# Changing a minibinder against UPF0235 protein HA264_09545

The target is UPF0235 protein HA264_09545, from Methanoregulaceae.

Target sequence: MEELCDALTASRDGTVISLEVSAGSKTERFPAGYNPWRKSIGCLVRAPAVEGKANAAVIRLLASFFSLPQEKVQILSGATSSQKRILLAGMHPDQVQKILESAPSRGR

Starting binder sequence: SKKEIQKEYKKFDKKLDRYLAAIEADPDSPALIKLLKGIIKELEKKYKKFKKSGYISAANLKTVKNAKREFERHLKRLQ

Folding the sequences together gives this model.
């Protein structure tokens, strides 16, 4: 059983989500598994981990997944790390959890 | 040098993560007040240094501003 809520933290402005990002991947996918040791949700992006390219791809992918404008997806830490904390502005943790739990497994 | 500034940014980015994790672990801790005041001051100094250097991208500078705003709002809730 995955404890996805452990990757989510309430913020007054929304929800902070903990990600583990794999840059330079052959596919793009979110959510892409769960790391119980780090309490982080997997995210695959094609962009390389170079000069913020992976970060831009992560922002686009999460914004699309949560149906948010990109400016509402804000990296708070991990700009230079695979481990990132990202603010989903305007989303309550219950909303985030429901969307994550409703996501189809294995996108193609 | 560019390498030194980028290393400093990376270390600071890890520090931001640790402070966000501390909030997550105990969001109402009164110990956070002093910690948050300190990191907010450090964020102000680091932002200016990183921006002046020209070696940190606009997107990565924005991460520093986003973190500062999050810490300021959390500090306000505790006071």
């Amino acid at each position: 059983m995955e404890e996805l809520c452990d990757a989510l933290t309430a913020s007054r402005d929304g929800t902070v989500i903990s990600l583990e990002v794999s840059a330079g991947s052959k596919t793009e996918r979110f959510p892409a598994g769960y790391n119980p040791w780090r309490k982080s949700i997997g995210c695959l992006v094609r962009a390389p981990a170079v000069e913020g390219k992976a970060n831009a791809a992560v922002i686009r992918l999460l914004a699309s997944f949560f149906s948010l404008p990109q400016e509402k997806v804000q990296i708070l830490s991990g700009a230079t790390s695979s481990q990132k904390r990202i603010l989903l502005a305007g989303m309550h943790p219950d909303q985030v959890q429901k969307i994550l739990e409703s996501a189809p497994s294995r996108g193609r | 040098s560019k390498k030194e500034i980028q290393k400093e940014y990376k270390k600071f980015d890890k520090k931001l993560d640790r402070y966000l994790a501390a909030i997550e672990a105990d969001p109402d801790s009164p110990a956070l007040i002093k910690l948050l005041k300190g990191i907010i001051k450090e964020l102000e100094k680091k932002y200016k240094k990183f921006k002046k250097s020209g070696y940190i991208s606009a997107a990565n500078l924005k991460t520093v501003k986003n973190a500062k705003r999050e810490f300021e709002r959390h500090l306000k809730r505790l006071q």

Nothing here rests on measurement: every structure and every outcome is a computed prediction.

1. In the starting binder, our first parent sequence, helix 1 residue D13 hydrogen-bonds to the backbone of the target's G78–A79–T80 loop and to the T80 side chain. Binder D17 hydrogen-bonds to target S77 and forms a salt bridge with R85. Should we expect D13M with D17E to leave binding intact, or alter it? Prediction: Alter it, much for the worse, so the parent stays. No reliable bound structure emerges. Methionine cannot reproduce aspartate's hydrogen bonds, though either change could be responsible.

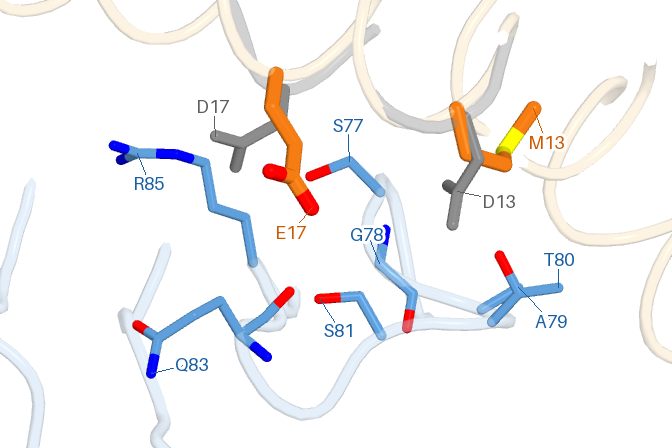
D13M and D17E overlaid on the parent's pose near target S77–S81 and R85, with old side chains gray, new ones orange and target residues blue. Throughout, dashed lines are the polar contacts of just the one model drawn; the discussion ignores those that don't recur across predictions.

2. Binder D13 holds that target loop, while L16, a turn along helix 1, only grazes target L76 and S77. Is it fair to say that the D13L, L16V variant outperforms the parent sequence? Prediction: No; it underperforms badly and is dropped. Its placement is uncertain, but losing the loop hydrogen bonds is a plausible cause.

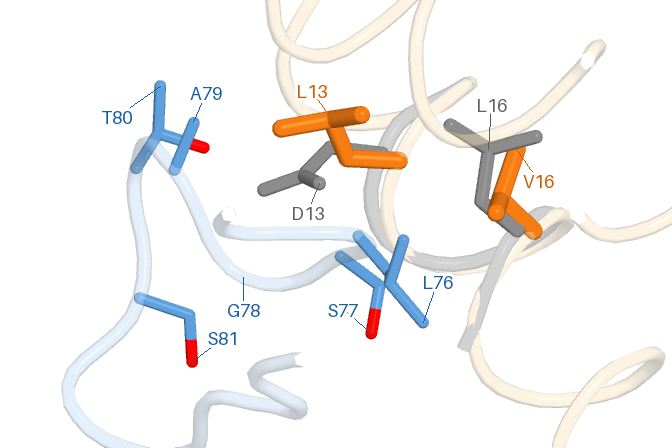
D13L and L16V overlaid on the parent's pose beside target L76–S81.

3. Binder A22, in helix 1, has no lasting contact with the target. Does the A22L variant bind more tightly than the parent sequence? Prediction: No; computed binding is far weaker, and alanine stays. The model finds no convincing complex, and the contacts do not explain why.

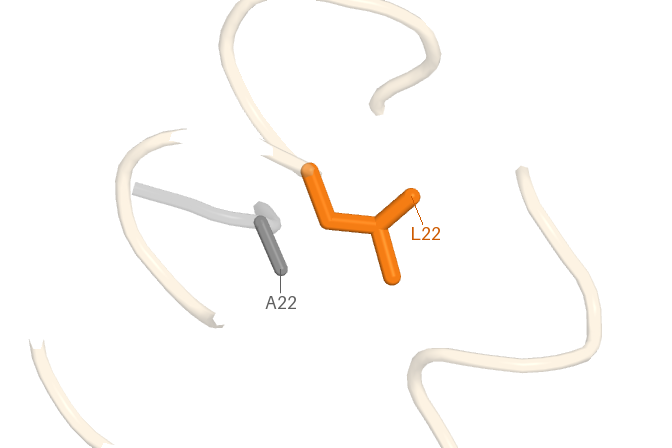
A22L overlaid on the parent's pose, with no target residue near enough to draw.

4. Helix 1 residues D17 and E24 both form salt bridges with target R85, and they also meet target S77 and T9, respectively. What verdict would you give D17I with E24I? Prediction: Unfavourable; modelled binding falls sharply, and neither change is kept. No dependable pose appears, perhaps because R85 loses its acidic partners.

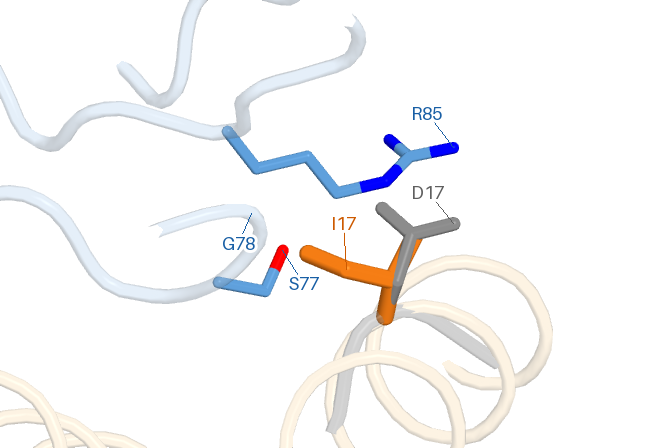
D17I overlaid on the parent's pose near target S77, G78 and R85.

5. Binder Q6, early in helix 1, makes no consistent contact, whereas E24 rests against target T9 and pairs with R85. Would Q6R with E24H make the binder better? Prediction: Probably not; it looks worse and is set aside. The bound arrangement is unclear. Histidine presumably cannot replace the negative charge, although Q6R may contribute too.

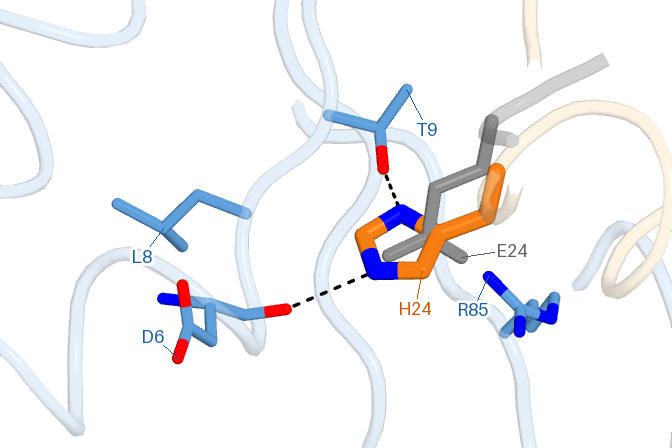
E24H with target D6, L8, T9 and R85.

6. The side chain of binder D13 accepts hydrogen bonds from the target's G78–T80 loop. Does the D13T variant lose affinity? Prediction: Yes, much of the predicted affinity is lost, so aspartate stays. There is no trustworthy pose to inspect, but this lone change shows that the position matters. Neutral, branched threonine probably cannot engage the loop as a carboxylate does.

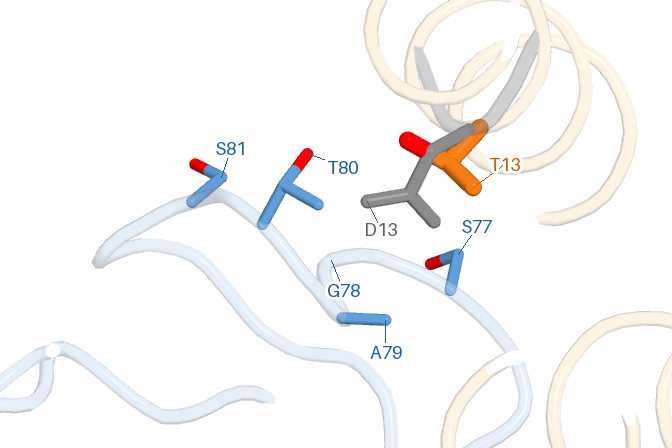
D13T overlaid on the parent's pose beside target S77–S81.

7. Binder L20, in helix 1, nestles against target L76 and R85, while Q6 has no regular partner. Should we expect Q6K with L20W to preserve binding, or shift it? Prediction: Shift it, far for the worse, and both are discarded. The model cannot place this variant with confidence. Tryptophan may fit poorly in leucine's space, but its effect is not isolated.

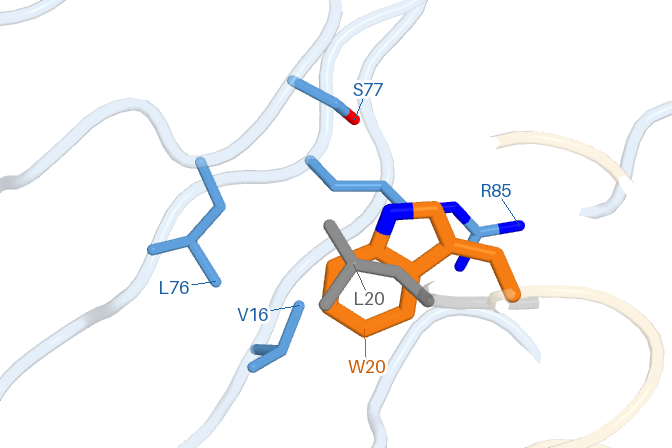
L20W overlaid on the parent's pose near target V16, L76, S77 and R85.

8. Binder E24 touches target T9 and offers its charge to R85. Does the E24T variant outperform the parent sequence? Prediction: No; it underperforms, and glutamate remains. Its contacts are unresolved, but a short, neutral side chain would be expected to give up the salt bridge.

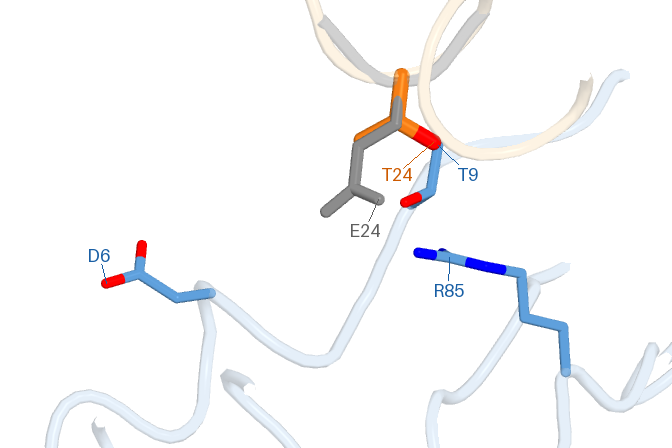
E24T overlaid on the parent's pose near target D6, T9 and R85.

9. In helix 1, binder K10 brushes target T80, and L20 leans on target L76 and R85. Does the K10T, L20R variant bind more tightly than the parent sequence? Prediction: No; modelled binding is much weaker, and the parent stands. No clear docking arrangement survives. Arginine would put a positive charge beside R85 and nonpolar L76, a likely mismatch, though K10T could share the blame.

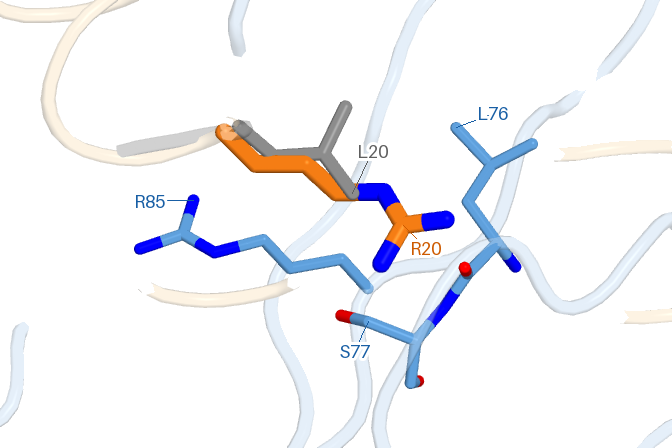
L20R overlaid on the parent's pose near target L76, S77 and R85.

10. Binder Y9, in helix 1, lies against target A79 and T80, while nearby Q6 has no stable contact. What is your verdict on Q6F with Y9K? Prediction: Unfavourable; expected binding drops steeply, so neither goes forward. The complex is poorly defined. Losing the aromatic ring against the loop may matter, but the two changes cannot be separated.

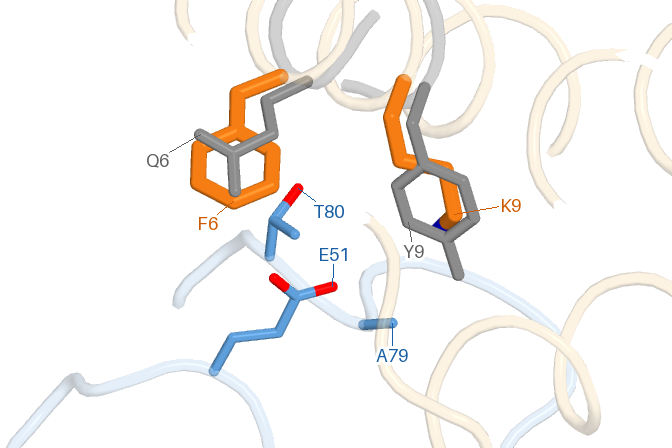
Y9K and Q6F with target E51, A79 and T80.

11. In helix 3, binder A59 has no persistent contact, while R73 packs against the target's own D13 and forms a salt bridge with it. Would A59S with R73S make the binder better? Prediction: Probably, yes, by a large margin, and this variant becomes the parent sequence. S73 hydrogen-bonds to target D13, and S59 still has no steady partner. A compact polar residue may suit this target loop better than a long, flexible arginine, but neither change can be credited alone.

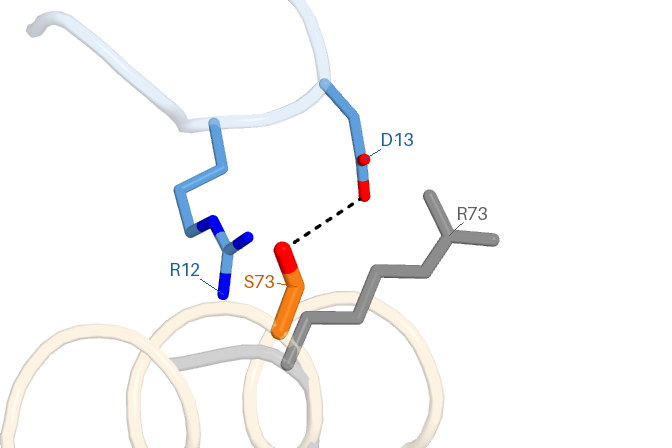
R73S with target R12 and D13.

12. Binder T63, in helix 3, sits against target I75, L76 and A79. Does the T63M variant lose affinity relative to the new parent? Prediction: Yes, computed affinity falls, so threonine is retained. M63 still meets I75 and A79 but loses L76, which suggests that the shorter, branched side chain fits this surface better.

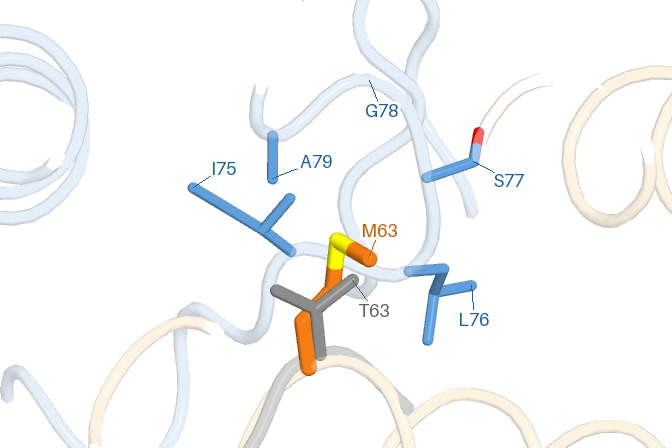
T63M beside target I75–A79.

13. In the current parent, binder E24 hydrogen-bonds to target T9 as well as packing against it and pairing with R85. Should we expect E24R to leave binding intact, or alter it? Prediction: Alter it, greatly for the worse, and it is rejected. No credible pose remains. Reversing the charge probably turns attraction to R85 into repulsion, consistent with the setbacks in the other variants that remove this glutamate.

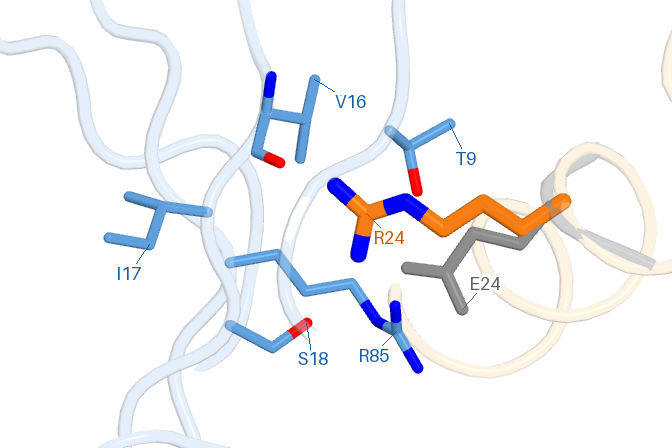
E24R overlaid on the parent's pose near target T9, V16, I17, S18 and R85.

14. Binder D13 still hydrogen-bonds along target G78, A79 and T80. Is it fair to say that D13N, similar in shape but uncharged, outperforms the parent sequence? Prediction: No; it falls far short and is not kept. N13 retains the bonds to the G78 and A79 backbone but loses those to T80, along with the close packing. Binder R69 gains a hydrogen bond to target Q74, which does not compensate. As the other replacements here also suggest, the loop seems to need aspartate's carboxylate.

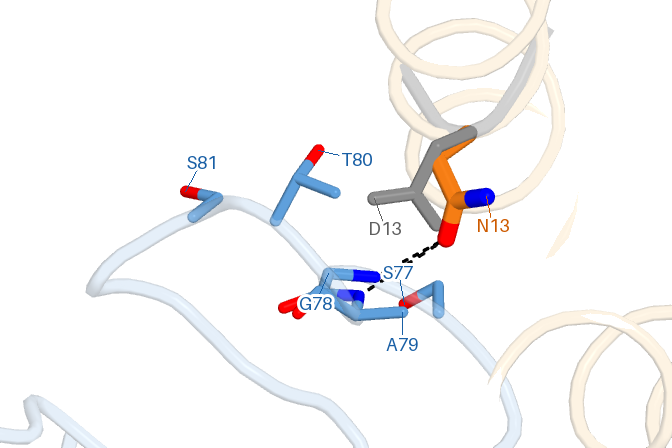
D13N beside target S77–S81.

15. Binder E70, in helix 3, hydrogen-bonds to target S11, touches L76 and lies near the negatively charged target D13. Does the E70V variant bind more tightly than the parent sequence? Prediction: Yes, it is expected to bind more tightly, and E70V joins A59S and R73S in the parent. V70 keeps the L76 contact and gives up the bond to S11. Binder R69 gains a hydrogen bond to target Q74, and S73 gains a backbone hydrogen bond with target R12. Relief of charge repulsion probably helps outweigh the lost bond.

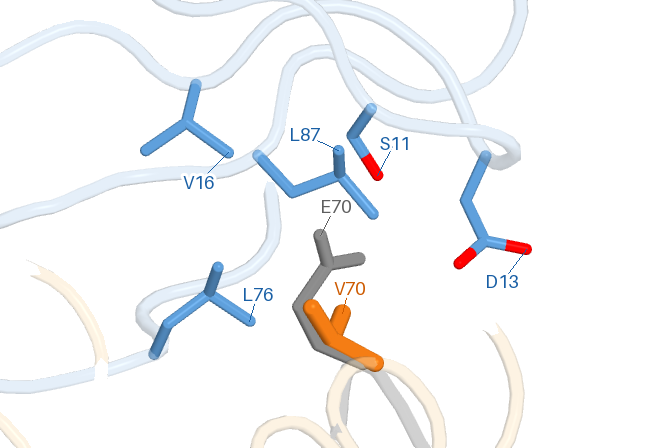
E70V with target S11, D13, V16, L76 and L87.

16. Binder D17 bonds to target S77 and R85, while A67, in helix 3, only skims target L76. What verdict would you give D17E with A67I? Prediction: Unfavourable; modelled binding goes down, and the parent is kept. I67 now packs against L76, but E17 makes only glancing contact with S77 and R85. Binder D13 picks up contact with S77 while losing its A79 packing and its hydrogen bonds to T80. Either larger side chain may nudge helix 1 out of line with the loop.

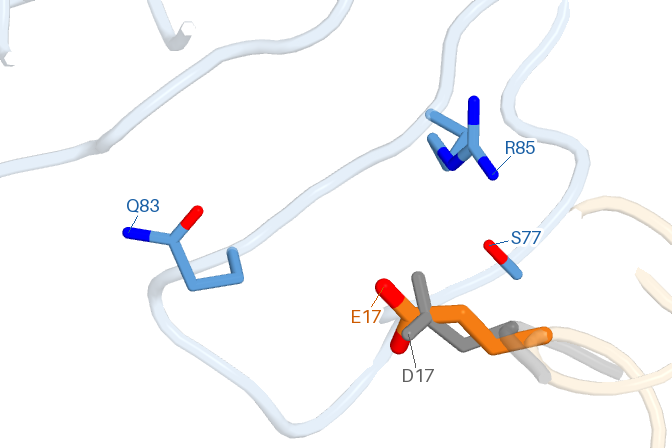
D17E with target S77, Q83 and R85.

The best design overall comes from variant 15 and carries A59S, E70V and R73S. It is predicted to bind far better than the starting binder, with a confidently modelled interface.

Final binder sequence: SKKEIQKEYKKFDKKLDRYLAAIEADPDSPALIKLLKGIIKELEKKYKKFKKSGYISASNLKTVKNAKRVFESHLKRLQ

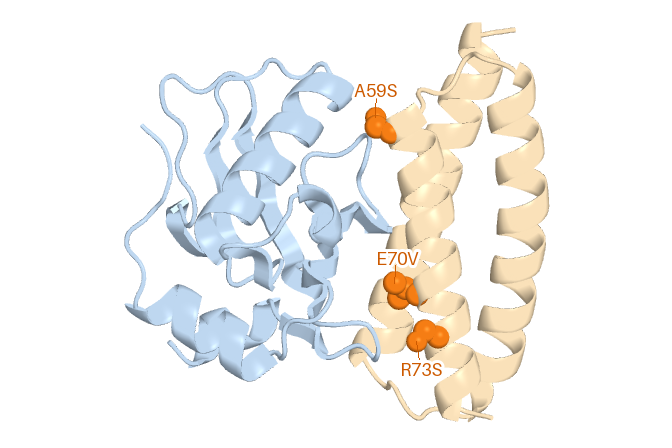
The final complex, with the target pale blue, the binder pale orange and the side chains of A59S, E70V and R73S as orange spheres.

On binder helix 1, the predictions favor precisely placed acids: aspartate at 13 for the target's G78–T80 loop, aspartate at 17 for S77 and R85, and glutamate at 24 for T9 and R85. Around them, they favor aromatic Y9 against the loop and medium-sized, nonpolar L20 against target L76. Single changes support positions 13 and 24, while the case for 9, 17 and 20 rests on paired changes.

On helix 3, they favor compact side chains: T63 and V70 against target L76, and S73, tested only alongside S59, at the target's R12–D13 loop. In the final model, binder N66 and R69 add hydrogen bonds to the target's Q74–I75 strand, while binder K10 and R77 rest on target T80 and R12, respectively.

The predictions argue against replacing the interface acids of helix 1, even with close relatives, and against putting positive charge near target R85 or negative charge near target D13. Extra bulk also looks risky at binder positions 20 and 63, and even at 22, which has no steady contact with the target.